Engineer: Which surface does the binder cover on this histidine-containing phosphotransfer protein from Asteroideae?

The target is MCSDVDDVFYGYHSPRSKCSAVQLAEMIKSFCVEVEREISELEGYSKLPNIDFAMTSKLARSIKARSILIGAKNVRGSCVYVIEACLVSDEETLSYAVLGLRNGFKRTKMRFETYLELWNRIAEKEKQLGEAKK

The starting binder, a 79-residue minibinder, is MSESMKELFEEVEELLEEIEESDDAEEKIDLIDEIFTILSKLLDKAAEEGDEEAFKRVKEIFHRVSERQEKLMKEMNNQ

In silico complex, binder last:
């Protein structure tokens, strides 16, 4: 059962009462939205005629940090390859690494969408059962 | 509860045992993801069969596993 938990107890934002399932769903939604945006930007910088290795690496480090927070190991690992390719300014390696990052995120997003769908279905059924008892 | 749902619940219990035996946080996350996939199948079957007890069990496992995943993510962030 989802219980009310005061975010202050965990050092999080005040004062929405949230259980673990709700917190995970919110973290997953934020992750998917923000990482999609950052990958799109990264892809743009990595494909310029004059590749912007600095911006590509900066975005990869941001995506990596988000991936660590949520435990998305495949995205985290793909970010490392992008960063390494940028460090040595290797255009061909970077092209493969960026594709790997996109594909790794796509697979991770599919797993996360399974969770979000599950969470929504359970929450909706619980709501219907509460209304039926009235 | 149908036999196919019983088999899926048993698979979930086996995965939960594997999680408790693992020392690798990334392995635990993979096992948890596998459990969520199976719970989605169980939810479908419970709806098709009108099995409210199965739904309650899926809900209980979902929240238990969600709590474990949140804890794991906090542990990983303390590194």
């Amino acid at each position: 059962m989802c219980s009310d938990v005061d975010d202050v107890f965990y050092g999080y934002h005040s004062p929405r009462s949230k259980c673990s399932a709700v917190q995970l769903a919110e973290m997953i939604k934020s992750f998917c939205v923000e990482v999609e945006r950052e990958i799109s930007e990264l892809e743009g910088y990595s494909k310029l005629p004059n590749i912007d290795f600095a911006m590509t690496s900066k975005l990869a480090r941001s995506i990596k940090a988000r991936s660590i927070l949520i435990g998305a190991k495949n995205v985290r690992g793909s970010c490392v390859y992008v960063i390494e390719a940028c460090l040595v300014s290797d255009e061909e390696t970077l092209s493969y690494a960026v594709l790997g990052l996109r594909n790794g995120f796509k697979r991770t997003k599919m797993r996360f969408e399974t969770y979000l769908e599950l969470w929504n279905r359970i929450a909706e059924k619980e709501k219907q059962l509460g209304e039926a008892k009235k | 509860m149908s036999e196919s749902m019983k088999e899926l619940f048993e698979e979930v219990e086996e995965l939960l045992e594997e999680i408790e035996e693992s020392d690798d946080a990334e392995e635990k996350i993979d096992l948890i993801d596998e459990i969520f996939t199976i719970l989605s199948k169980l939810l479908d079957k419970a709806a098709e069969e009108g099995d409210e007890e199965a739904f309650k069990r899926v809900k209980e496992i979902f929240h238990r596993v969600s709590e474990r995943q949140e804890k794991l993510m906090k542990e990983m962030n303390n590194q």

Analyst: Its second and third helices cover a mostly helical face, with nonpolar patches around target L24 and L118 and charged side chains nearby. All structures and binding outcomes here are computed, not measured. Each trial edits the template, the best design so far.

Engineer: How does N77A fare against the starting template?

Analyst: About equally, by prediction. Near the end of binder helix 3, alanine gives up a hydrogen bond to the backbone of target L69, which seems dispensable. The template stays.

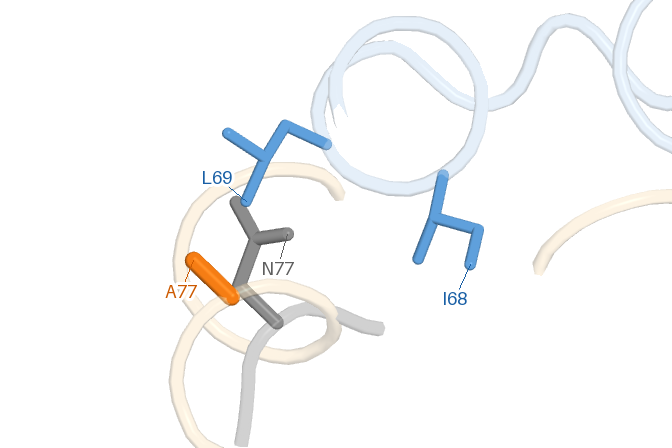
N77A near target I68 and L69, with the old side chain gray, the new orange and target residues blue. In every panel, a dashed line is a polar contact in that particular model; the text goes by what most predictions agree on, which may be fewer bonds.

Engineer: Does H63Y leave binding intact?

Analyst: Yes, and predicted binding improves, so Y63 joins the template. Histidine, on helix 3, only grazes the target. The larger tyrosine lies against target S17, K18, A21 and I122 and hydrogen-bonds to E126, probably filling underused space.

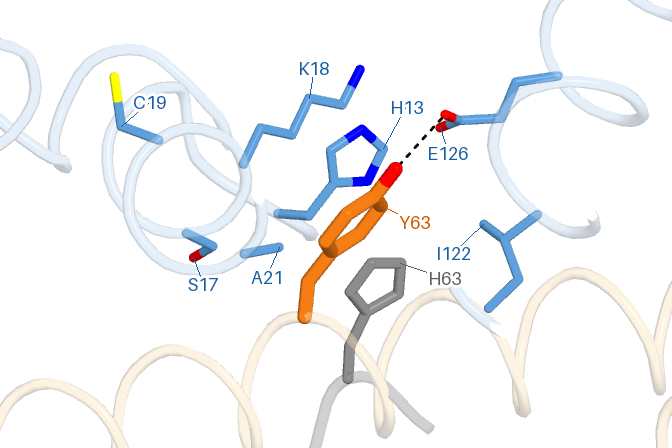
H63Y with target S17, K18, A21, I122 and E126.

Engineer: Gain, loss or no change from E52N?

Analyst: No predicted change, so E52 stays. Either side chain merely brushes target K125 and L129.

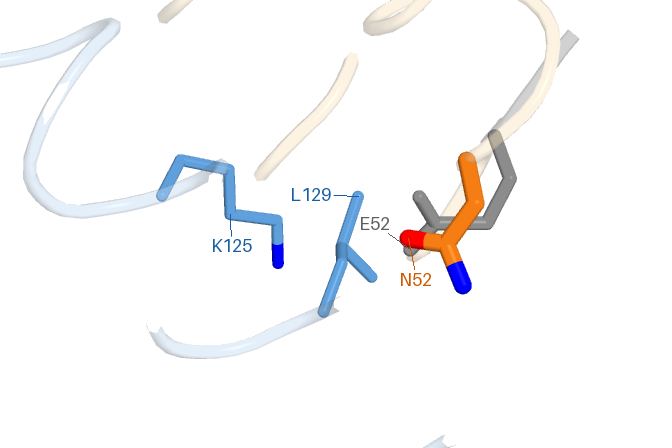
E52N beside target K125 and L129.

Engineer: Would you keep E60K or drop it?

Analyst: Either way; modelled binding doesn't shift, and E60 remains. Neither residue holds a lasting target contact, which may be why reversing the charge matters little.

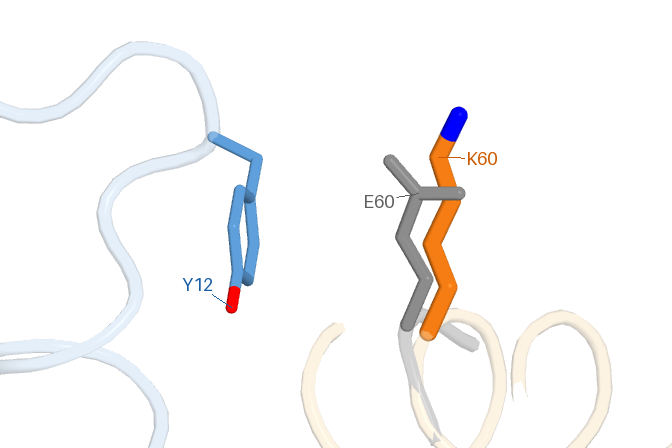
E60K with target Y12.

Engineer: How does D33L compare with the template?

Analyst: It is predicted to fare better and is carried forward. On helix 2, leucine gives up aspartate's salt bridge to target R111 but rests against both R111 and F112, while binder D30 picks up the bridge. Leucine plausibly suits the aromatic ring and arginine's hydrocarbon stem.

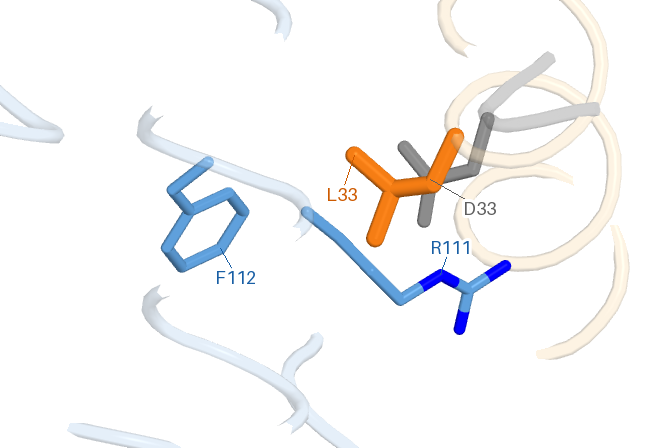
D33L against target R111 and F112.

Engineer: Does binding survive M73A?

Analyst: Predicted binding is severely impaired, so M73 stays. This helix 3 methionine nestles among target L24, M27 and I70. Alanine scarcely reaches target M27 and L69, likely leaving a gap in a hydrophobic patch.

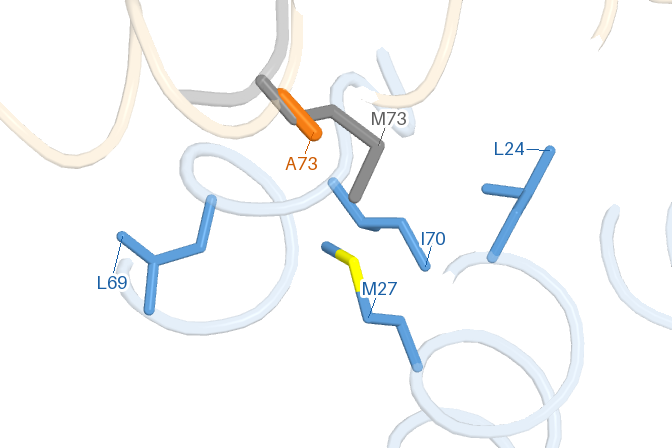
M73A amid target L24, M27, L69 and I70.

Engineer: Is E60D a gain, a loss or neither?

Analyst: Neither, in the prediction, and the template stands. Aspartate meets target Y12 and hydrogen-bonds to H13, where glutamate has no stable partner, yet these contacts bring no evident benefit.

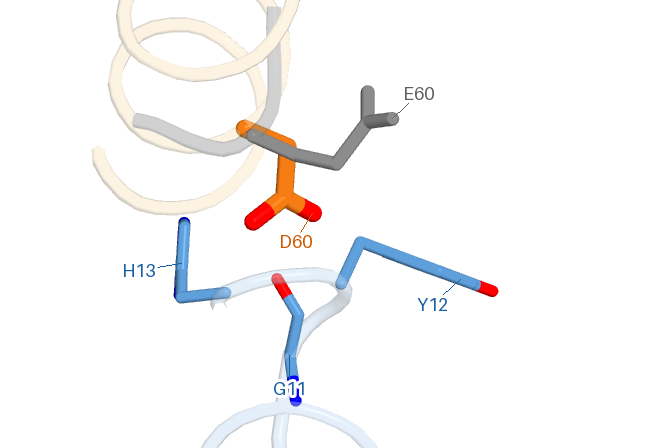
E60D near target G11, Y12 and H13.

Engineer: Keep or drop T37E/E70L?

Analyst: Keep it; computed binding improves, and both edits enter the template. On helix 2, position 37 goes from skimming target T114 to a salt bridge with R111. On helix 3, position 70 loses its hydrogen bond to target S20, but leucine leans on S20 and Q23. Charge pairing, nonpolar packing or both could be responsible.

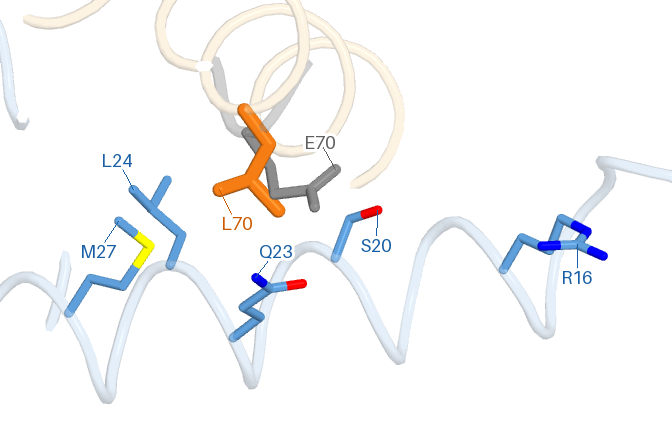
E70L with target R16, S20, Q23, L24 and M27.

Engineer: How does E26K/D30S fare?

Analyst: Worse, by prediction, so it is dropped. These helix 2 acids form salt bridges, binder E26 with target R76 and binder D30 with target R111. Both bridges vanish, and lysine brings positive charge beside target K73. This basic stretch probably prefers acids, though the edits' shares can't be separated.

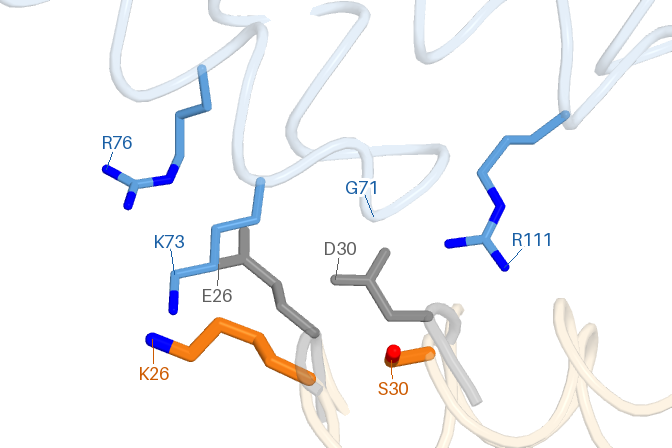
E26K/D30S facing target G71, K73, R76 and R111.

Engineer: Does F55D/K59H leave binding intact?

Analyst: Yes, essentially untouched in the model, and the template stays. On helix 3, aspartate loses phenylalanine's contact with target I122 but forms a salt bridge with K125. Histidine replaces lysine's bridge to target E126 with a hydrogen bond. Losses and gains may cancel.

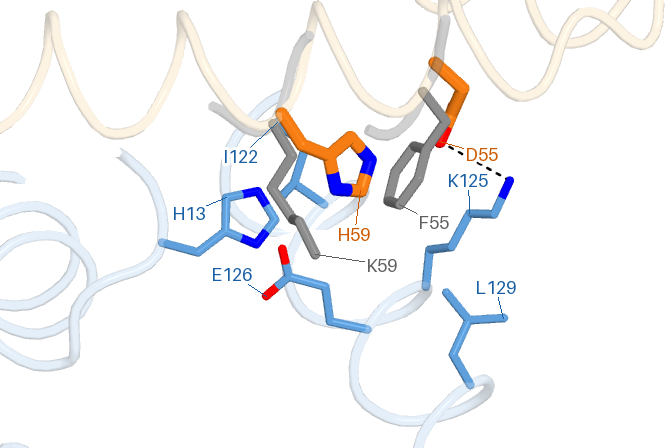
F55D/K59H with target H13, I122, K125, E126 and L129.

Engineer: Gain, loss or no change from E37Q?

Analyst: No change is predicted, so E37 stays. Glutamine exchanges the salt bridge with target R111 for a hydrogen bond to T114. A charge seems optional here, though that doesn't settle which half of T37E/E70L helps.

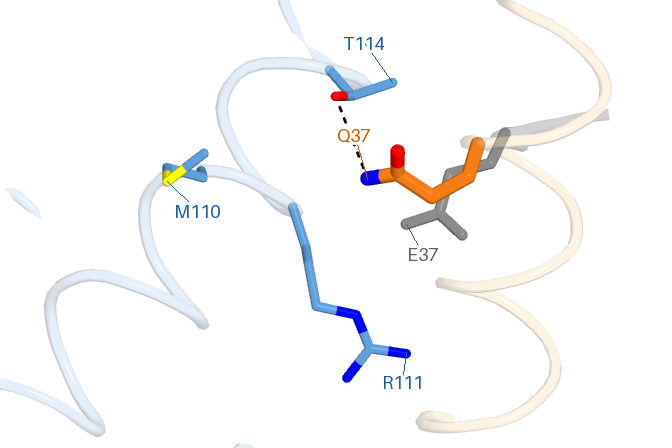
E37Q near target M110, R111 and T114.

Engineer: Would you keep L43D?

Analyst: Either way; expected binding holds level, and L43 remains. Leucine, on helix 2, lies against target R121. Aspartate forms salt bridges with target R121 and K125, but binder F36 and L39 lose contact with target L118, perhaps offsetting them.

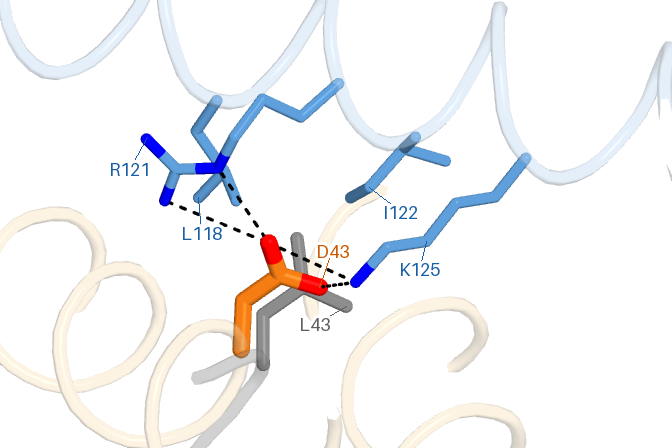
L43D with target L118, R121, I122 and K125.

Engineer: How does M73L measure up to the template?

Analyst: About equally in the prediction, so M73 stays. Of methionine's target partners, L24, M27 and I70, leucine retains only I70. Given the alanine result, nonpolar bulk seems to matter more than the exact contacts.

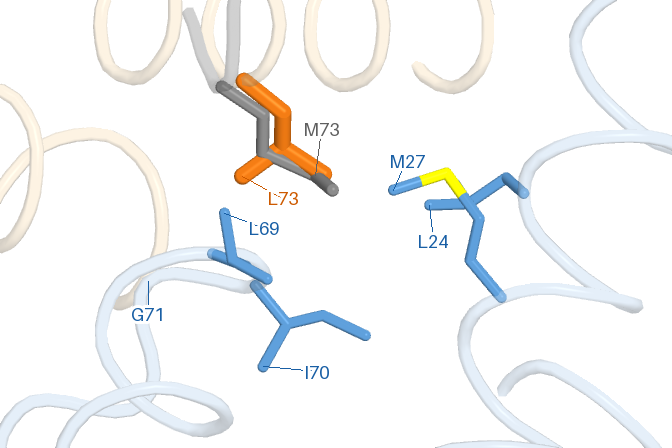
M73L among target L24, M27, L69, I70 and G71.

Engineer: Is binding preserved with D44Y?

Analyst: Yes, predicted binding is much the same, and D44 stays. On helix 2, tyrosine lies along target R121 instead of forming a salt bridge with it. Arginine can partner rings as well as acids, which may explain the tie.

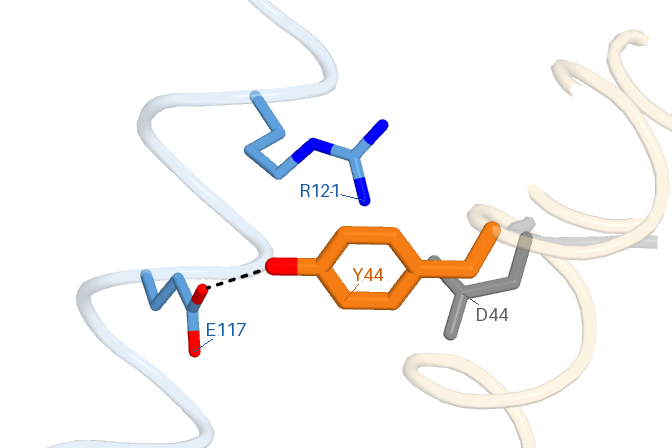
D44Y beside target E117 and R121.

Engineer: Gain, loss or no change from N77W?

Analyst: No computed change, leaving N77 in place. Tryptophan keeps a hydrogen bond to the backbone of target L69 and also reaches target M27. With alanine tolerated too, size appears unimportant here.

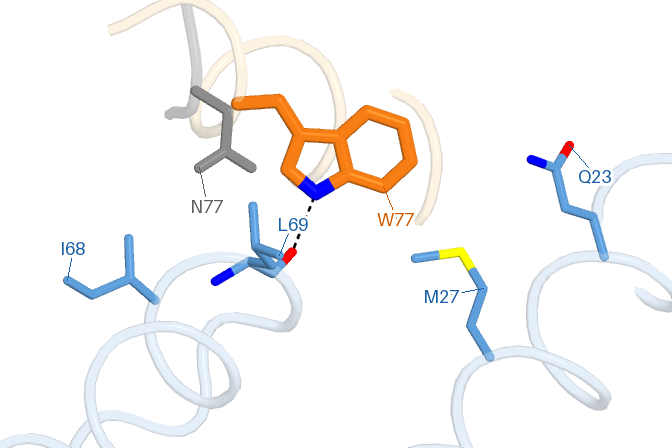
N77W with target Q23, M27, I68 and L69.

Engineer: Keep or drop E67R?

Analyst: Either would do; modelled binding doesn't move, and E67 stays. On helix 3, arginine loses the hydrogen bond to target S17, still touches S20 and reaches D7. It also nears the like-charged target R16, possibly cancelling any benefit.

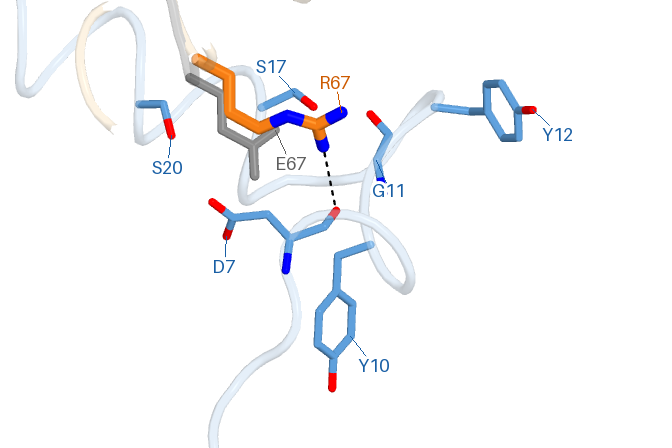
E67R with target D7, Y12, S17 and S20.

Engineer: How does L39V fare?

Analyst: About equally, by prediction, so L39 stays. Both helix 2 side chains contact target L118, so the shorter valine apparently supplies enough nonpolar surface.

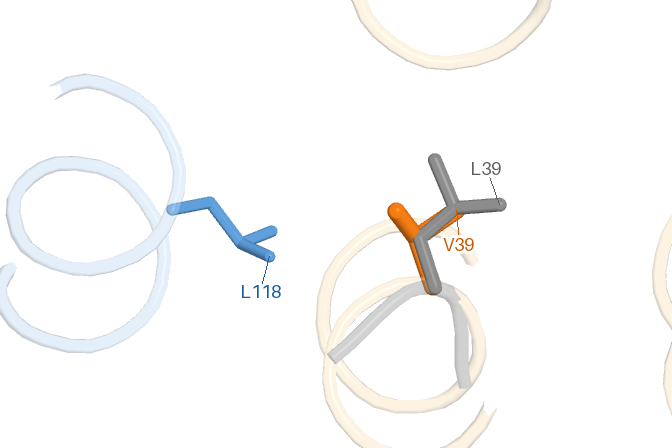
L39V against target L118.

Engineer: Does Y63V/L70Y leave binding intact?

Analyst: No, it impairs predicted binding and is dropped. Valine loses all of binder Y63's steady contacts, and binder S66 loses its hydrogen bond to target Y115. Tyrosine at 70 adds target L24 and M27 and a hydrogen bond to Q23. Given H63Y, losing the ring at 63 is the likelier cause, but neither edit is tested alone.

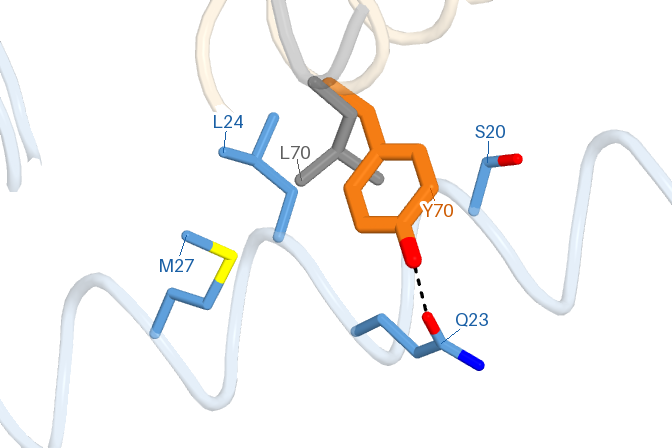
L70Y with target S20, Q23, L24 and M27.

Engineer: Gain, loss or no change from E67D?

Analyst: No predicted change, and E67 stays. The shorter acid hydrogen-bonds to target S20 instead of S17, apparently an even trade.

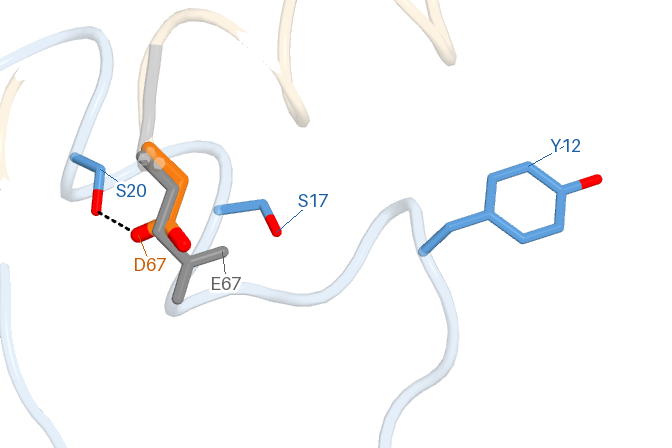
E67D near target Y12, S17 and S20.

Engineer: Which design comes out best overall?

Analyst: The one carrying D33L/T37E/H63Y/E70L, predicted to bind far better than the start, with a confidently modelled interface.

Its sequence is MSESMKELFEEVEELLEEIEESDDAEEKIDLILEIFEILSKLLDKAAEEGDEEAFKRVKEIFYRVSERQLKLMKEMNNQ

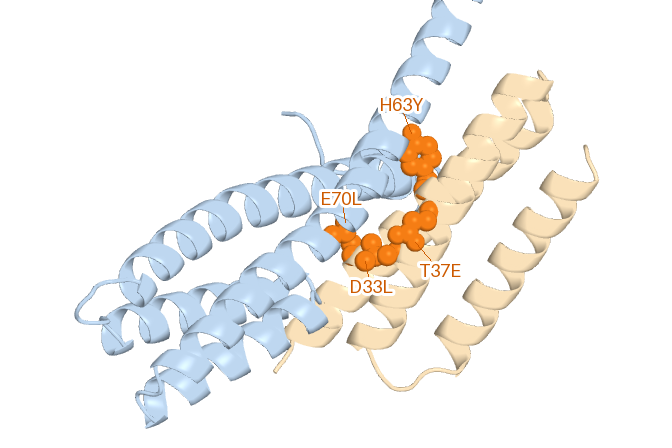
The whole final complex, with the target pale blue, the binder pale orange and side chains that differ from the start as orange spheres.

Engineer: What does this target want from a binder?

Analyst: The predictions favor well-placed bulk: methionine or leucine at binder 73 for the patch around target I70, tyrosine at 63 between target A21 and I122 and within reach of E126, and leucine at 33 against target R111 and F112. Binder F36 and F62 cover target Y115 and L118, though neither is varied.

They also favor acids at binder 26 and 30, facing target K73, R76 and R111, and the combination of binder E37 and L70, with glutamine equally acceptable at 37. Binder positions 39, 43, 44, 52, 60, 67 and 77 tolerate the substitutions tried, as do 55 and 59 together, so an extra contact need not improve predicted binding. The predictions argue against shrinking 73 to alanine, removing the acids at 26 and 30 together and, less certainly, giving up the ring at 63.